A nanobody against a YceI-like protein from Flavobacteriales

A loop methionine, flanked by proline and histidine, is the landmark of this site on a lipid/polyisoprenoid-binding YceI-like domain-containing protein from Flavobacteriales. The binder is a 122-residue nanobody. All structures here are computed, and each outcome reflects a model's assessment of the predicted interface rather than a measurement.

Target sequence: MPHLICRKQVQKQLNIKKMKNSFKSLLVMFAVAMFGFVNAQNITGKSTKVSVDGTSPMHDWTMTASAANFSGKVNGNTITNVKFSMPVKNLKSTKGKMMDNKAYDALNADKNPNISFSAATLNMGKSNLAGKLTIAGVTKDISFPVTVTKNGASYHIIGSENIKLSDFGLARPGFMGVKTGDAMKVTVHITAN

Starting nanobody: QVQLQESGGGLVQAGDSLRLSCTTSGSSFSKYVFGWFRQAPGEEREFGASINSRGRIFYADSVKGRFTISRDNAKNTVYLQMNSLKAEDTAVYYCAARYRNSRGYYTMLDYWGQGTQVTVSS

The predicted pose of the binder on its target:
């Protein structure tokens, strides 16, 4: 009889300790569930700006686009399933339609009408974004610095990458042998929600 | 507005050197990008070399290592030193200028000299 009573008291204290640990575990599990499940949401680009800056022997130049598609899924401190697509013919210069058409021809826009990028994961804050960039049907792995900030319900994504036309097998367009430089700086500014 | 005048052309033999000059008139020489272009008989005018307002230089592959462009802002003059001349360098050589806007503006007006003949006999 004494051993049975002693086991019941030890079991009662173990059960109370299990309940305290279970309650702490339930609170931790609830907090983890609240962060893990509640934070998953789809976002799309509401404002997209692309700037391409390049050089030539006679002048520097810029092309811009303000219409592109962006999507991703926010999951805690990451954005997953990152997709970006932009029609080549959305790129415009300050030099008029002749420069624009030369850029479209160099990018083979009739056959390959879109520039696209995909990545599995984009982290909040400052990070390197690793993904696949496709230009004129050629896909390359790239990694470049990005900054993601949240402002209210919106996410702001700013990234900049230097590219080379030669890395995508592209000729440098030009006139009278004045050809664009091979290297270009691409800057992207996306607002998504 | 700027006016450009080339000088220093002539007849030389293959392997010789020549120095072309492009003297400008008008204001703001230091704010122009200058280029040397050439046109062989029956060909389109093509780029040879350029020097921008900060002194950055570009060359066509056909002249790289043989030609040197320079500018003297005090004399309002652009030079093309041409070494190791070949028969295929025979052309009229043109000086050209483009005003460089500091912000997003490009003039659509390019200024050209009348050209100087360079003839390289083989």
């Amino acid at each position: 009889m004494p051993h049975l009573i002693c086991r019941k008291q030890v079991q009662k204290q173990l059960n109370i300790k299990k309940m305290k640990n279970s309650f702490k575990s339930l609170l931790v599990m609830f907090a983890v569930a609240m962060f893990g499940f509640v934070n998953a949401q789809n976002i799309t680009g509401k404002s997209t700006k692309v700037s391409v800056d390049g050089t030539s022997p006679m002048h520097d130049w810029t092309m811009t686009a303000s219409a592109a598609n962006f999507s991703g899924k926010v999951n805690g401190n990451t954005i997953t399933n990152v997709k970006f697509s932009m029609p080549v013919k959305n790129l415009k210069s300050t030099k008029g339609k002749m420069m624009d058409n030369k850029a479209y021809d160099a990018l083979n826009a009739d056959k390959n009408p879109n520039i696209s990028f995909s990545a599995a994961t984009l982290n909040m804050g400052k990070s390197n974004l690793a993904g696949k960039l496709t230009i004129a049907g050629v896909t390359k792995d790239i990694s470049f610095p990005v900054t993601v900030t949240k402002n209210g319900a919106s996410y702001h994504i700013i990234g900049s990458e230097n590219i080379k036309l030669s890395d995508f097998g592209l000729a440098r367009p030009g006139f009278m042998g004045v050809k664009t430089g091979d290297a270009m700086k691409v800057t992207v500014h996306i607002t998504a929600n | 507005q700027v006016q450009l005048q080339e000088s220093g052309g002539g007849l030389v033999q293959a392997g010789d050197s020549l120095r072309l000059s492009c003297t400008t008139s008008g204001s703001s020489f230091s704010k122009y990008v200058f280029g040397w272009f050439r046109q062989a008989p029956g060909e389109e005018r093509e780029f040879g070399a350029s020097i921008n307002s900060r002194g950055r230089i570009f060359y066509a592959d056909s002249v790289k290592g043989r030609f040197t462009i320079s500018r003297d802002n005090a004399k309002n003059t652009v030079y093309l030193q041409m070494n190791s001349l070949k028969a295929e360098d025979t052309a009229v050589y043109y000086c050209a200028a483009r005003y460089r806007n500091s912000r997003g503006y490009y003039t659509m007006l390019d200024y050209w000299g009348q050209g100087t003949q360079v003839t390289v006999s083989s």

Numbering runs sequentially along each chain, without an antibody scheme. Initially, the binder's Val33 and Arg98 rest against target Met58, its Phe47 and Phe58 meet target Pro57, and its Arg56 forms a salt bridge with target Asp60. Framework side chains cover target Met176 and Val178. Each trial mutates the binder and is compared with the parent sequence, the best design up to that point.

1. G35D replaces a CDR1 glycine that only grazes target Met58. The variant ranks worse and is dropped. The model cannot place it reliably, perhaps because a carboxylate is costly to bury beside a nonpolar side chain.

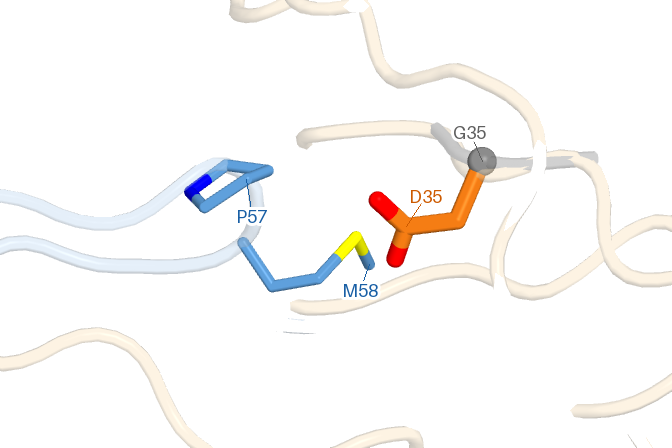
G35D on the earlier design's pose near target Pro57 and Met58, with the old side chain gray, the new one orange and target residues blue. Dashes in these pictures mark polar contacts in a single prediction; only those that persist from model to model count as bonds in the text.

2. V33T/Y105P alters a CDR1 valine lying against target Met58 and a CDR3 tyrosine with no consistent target contact. Predicted affinity increases, and this becomes the parent sequence. The pose shifts, with Thr33 still on Met58 and Pro105 brushing target His59 and Met99. Proline may restrain the loop usefully, but neither mutation can be credited alone.

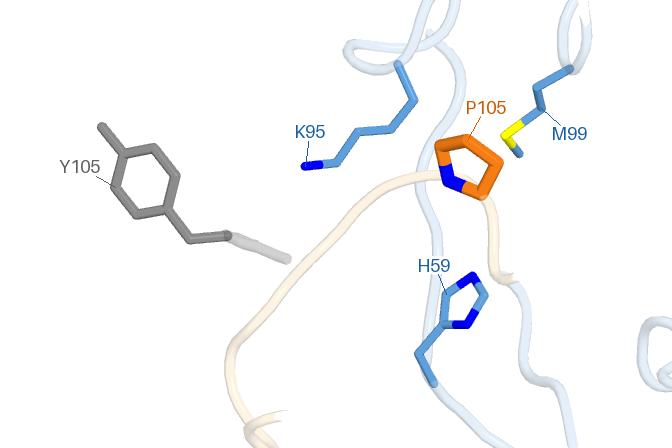
Y105P near target His59, Lys95 and Met99, with the old binder laid onto the new pose.

3. G104S/P105A changes neighboring CDR3 residues. Both lightly touch target His59 and Met99, and the glycine also skims target Trp61, Thr94 and Lys95. The pair comes out behind in the prediction and is discarded. No dependable pose emerges. Glycine and proline have unusual backbone preferences, so replacing either could disturb the loop's shape.

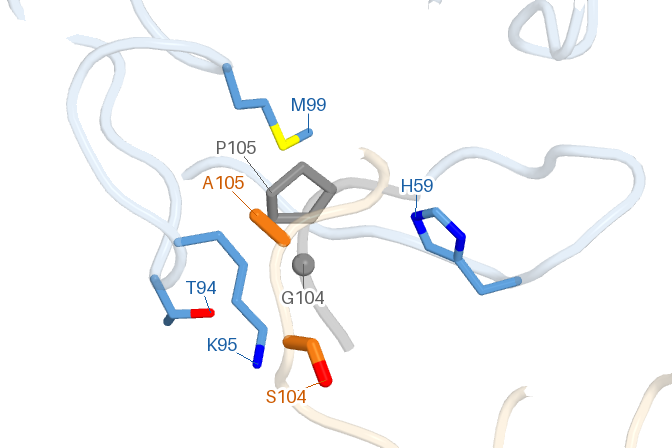
G104S/P105A on the earlier design's pose, near target His59, Thr94, Lys95 and Met99.

4. R103Y/G104D replaces the same glycine and an arginine in loose contact with target Asp60, Trp61, Thr62, Thr94 and Lys95. The result is a poorer predicted binder, so the parent sequence stays. Its placement is uncertain. Both variants lacking Gly104 have now fallen behind, suggesting little room for a side chain there, although each carries another mutation.

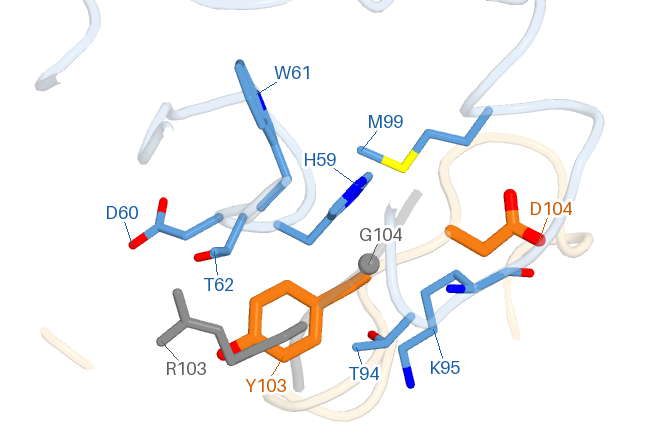
R103Y/G104D near target His59, Asp60, Trp61, Thr62, Thr94, Lys95 and Met99.

5. F58L/R98H changes the CDR2 phenylalanine on target Pro57 and the CDR3 arginine that lies against target Met58 and His59, close to the like charge of target Lys95. The ranking is essentially unchanged, and neither mutation is kept. Leu58 still covers Pro57, while His98 retains only His59. Relief of charge repulsion may offset the lost packing.

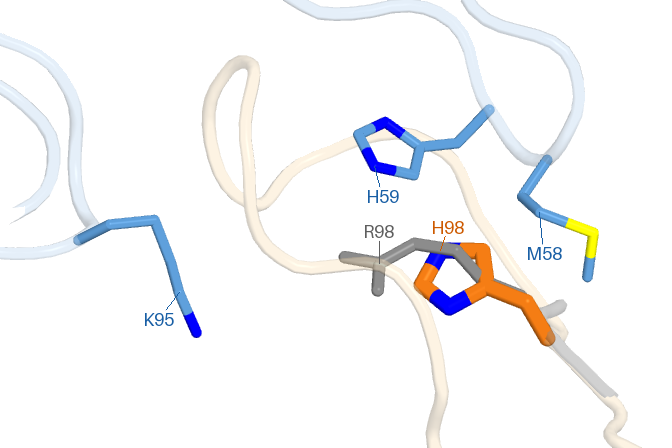
R98H near target Met58, His59 and Lys95.

6. Y106R/T107S alters CDR3 residues that rest on target Gly174 and Phe175, respectively. The combination is expected to reduce affinity and is set aside. With no trustworthy pose, the cause is unclear: added charge, loss of the ring and loss of threonine's methyl group are all candidates.

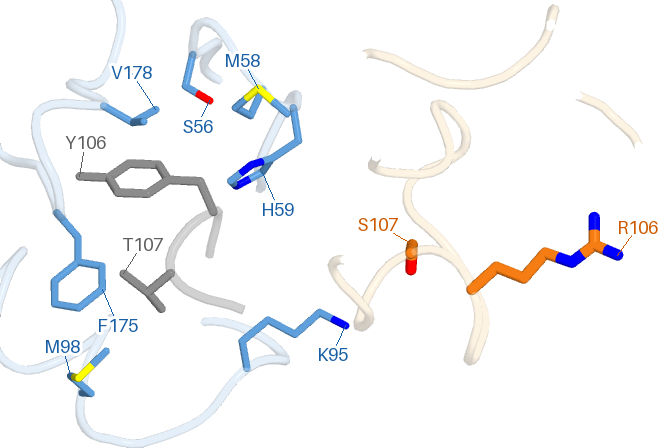
Y106R/T107S on the earlier design's pose, near target Ser56, Met58, His59, Lys95, Met98, Phe175 and Val178.

7. Y106K changes only the tyrosine on target Gly174. It ranks worse and is not retained. The model again finds no convincing arrangement. This isolated mutation suggests that a flexible, positive side chain is a poor substitute for the ring, which could also account for the preceding trial.

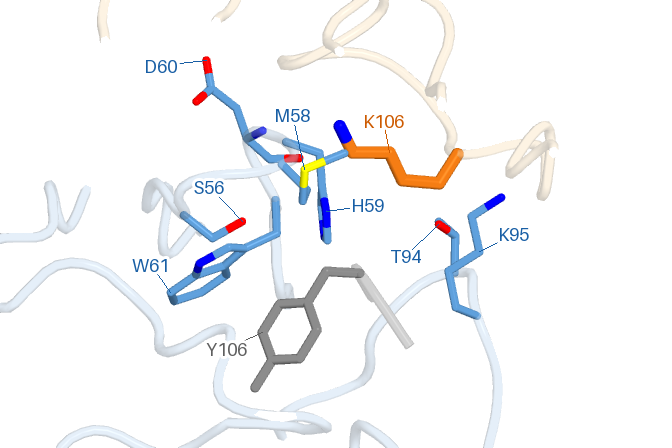
Y106K on the earlier design's pose, near target Ser56, Met58, His59, Asp60, Trp61, Thr94 and Lys95.

8. R98Q/R103Y replaces the arginine on target Met58 and His59 and the one that skims target Asp60 and its surroundings. Predicted affinity holds about level, leaving the parent sequence in place. Gln98 makes only faint contact with Met58 and His59, while Tyr103 settles against target Asp60 and Trp61. Since Tyr103 is tolerated here, G104D is the likelier cause of the loss in trial 4.

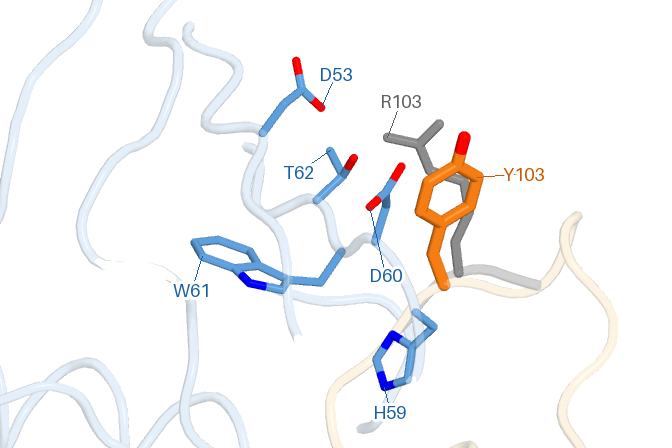
R103Y near target Asp53, His59, Asp60, Trp61 and Thr62.

9. P105Y/Y106F restores tyrosine in place of the proline near target His59 and Met99, and removes the hydroxyl from the tyrosine on target Gly174. The variant ranks about the same and is not adopted. Tyr105 now meets target Thr94, and Phe106 meets His59. Proline thus seems dispensable in this setting, and an aromatic ring may be what matters at binder position 106.

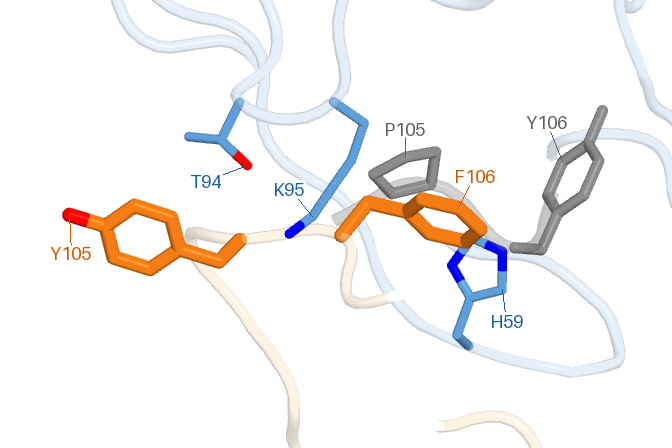
P105Y/Y106F near target His59, Thr94 and Lys95, with the old binder laid onto the new pose.

10. L109M replaces a CDR3 leucine that presses against target Met58. Predicted affinity decreases, and the leucine stays. The variant has no well-defined pose. Methionine is also nonpolar, but its unbranched, flexible chain may offer a less definite surface for the target's methionine.

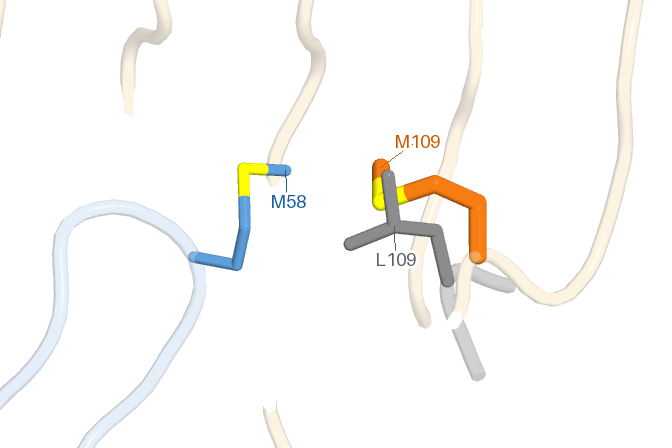
L109M beside target Met58.

11. T33I/S102T enlarges the threonine on target Met58 and a CDR3 serine that brushes target His59 and Asp60. This variant comes out behind in the prediction and goes no further. Its position on the target is unresolved. Valine and threonine both fit at binder position 33, so isoleucine may be too large, although S102T could equally be responsible.

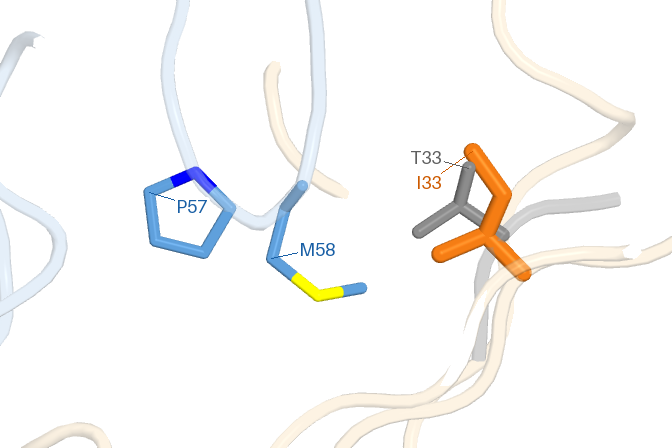
T33I beside target Pro57 and Met58.

12. T107F puts an aromatic ring in place of the threonine touching target Phe175. The mutation is expected to enhance affinity and joins the parent sequence. Phe107 keeps that contact and reaches target Met98, Lys102, Gly174 and Val178, apparently filling a largely nonpolar space between helix and loop. Elsewhere, the binder's Thr33 gains a hydrogen bond to the backbone of target Met58, its Phe58 meets target Ser56, and its Ser102 forms a backbone hydrogen bond with target Lys95.

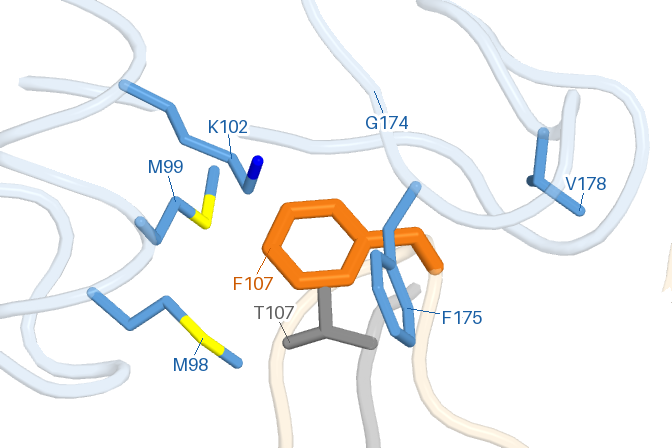
T107F among target Met98, Met99, Lys102, Gly174, Phe175 and Val178.

13. R98Y replaces the arginine lying against target Met58 and His59. It gives a poorer predicted binder, and arginine is retained. Tyr98 keeps His59 and hydrogen-bonds to target Lys95, but leaves Met58. The binder also loses the backbone hydrogen bond from Arg100 to His59, and the contacts of Phe58 and Tyr106 with target Ser56 and Lys179, respectively. As histidine and glutamine were tolerated in earlier pairs, tyrosine's bulk is a likelier problem than the missing charge.

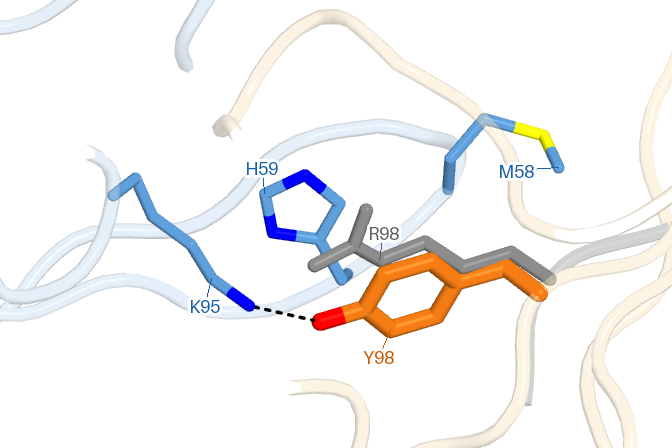
R98Y near target Met58, His59 and Lys95.

14. F107Y adds a hydroxyl to the ring that touches target Met98, Lys102, Gly174, Phe175 and Val178. The prediction shows no clear difference, so phenylalanine remains. Tyr107 preserves these contacts except Met98, while the binder's Thr33 loses its hydrogen bond to the backbone of target Met58. The ring appears to do the work, with no net benefit from the hydroxyl.

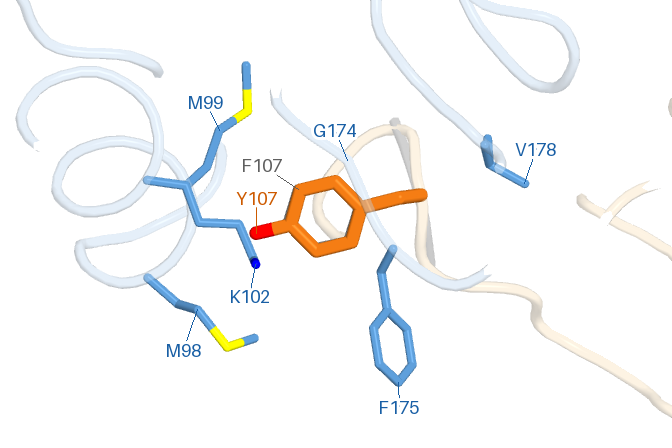
F107Y among target Met98, Met99, Lys102, Gly174, Phe175 and Val178.

15. L109I moves the branch point of the leucine against target Met58. The variant ranks better and becomes the parent sequence. Ile109 still touches Met58, while the binder loses Thr33's hydrogen bond to that residue's backbone and Arg45's contact with target Met176. These contacts do not explain the gain. A stiffer side chain may simply fit better, consistent with methionine's poor showing at this position.

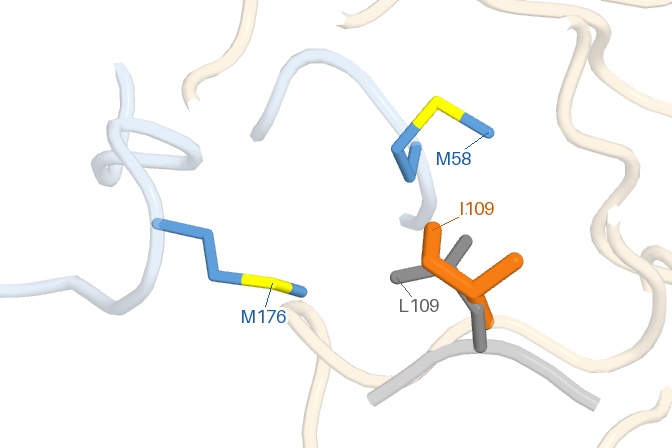
L109I near target Met58 and Met176.

16. F107L substitutes an aliphatic side chain for the ring spanning target Met98, Lys102, Gly174, Phe175 and Val178. Predicted affinity decreases sharply, and the mutation is rejected. Leu107 keeps Phe175 and Val178 and makes a backbone hydrogen bond with target His59, but loses Gly174 and the helix. The binder's Arg100 loses its backbone hydrogen bond to His59, its Pro105 and Tyr106 leave target Met99 and Ser56, respectively, and its Arg98 approaches the like charge of target Lys95. A broad ring at position 107 seems to support the whole CDR3 arrangement.

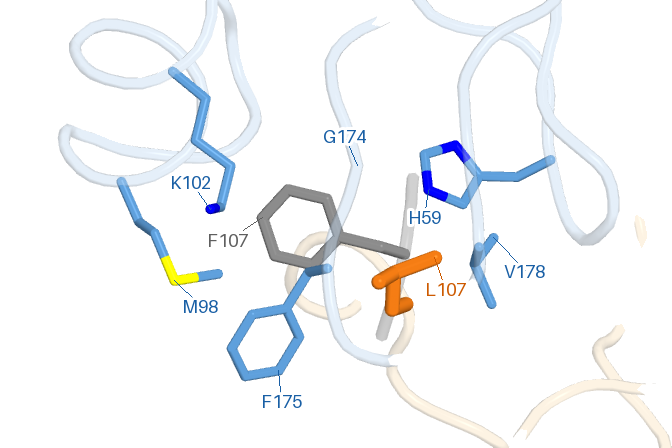
F107L near target His59, Met98, Lys102, Gly174, Phe175 and Val178.

The best design overall comes from trial 15 and carries V33T/Y105P/T107F/L109I. It ranks far better than the starting nanobody, with moderate confidence in its predicted interface.

Final nanobody: QVQLQESGGGLVQAGDSLRLSCTTSGSSFSKYTFGWFRQAPGEEREFGASINSRGRIFYADSVKGRFTISRDNAKNTVYLQMNSLKAEDTAVYYCAARYRNSRGPYFMIDYWGQGTQVTVSS

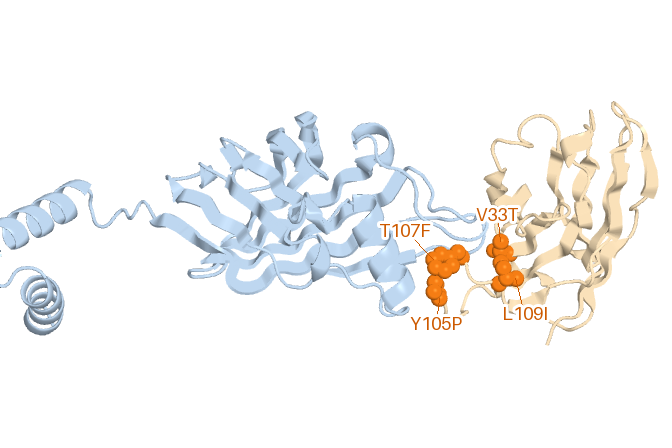
The final complex, with the target pale blue, the binder pale orange and side chains that differ from the start as orange spheres.

Against this target, the predictions favor an aromatic ring at binder position 107, phenylalanine or tyrosine, bridging the target's Met98 helix and Phe175 loop. They also favor a ring at binder position 106, where the final tyrosine meets target His59, Trp61 and Met99, among others. Around target Met58, the preferred binder residues are compact and branched: isoleucine at 109 and, less certainly, threonine at 33. The binder's Phe37, Phe47, Ser50, Arg56 and Trp112 complete the interface with nonpolar packing, hydrogen bonds and a salt bridge to target Asp60, although no trial varies them. Glycine appears safest at binder positions 35 and 104. The choices to avoid in the binder are aspartate at 35, tyrosine at 98, positive charge at 106, methionine at 109 and, above all, leucine in place of the ring at 107.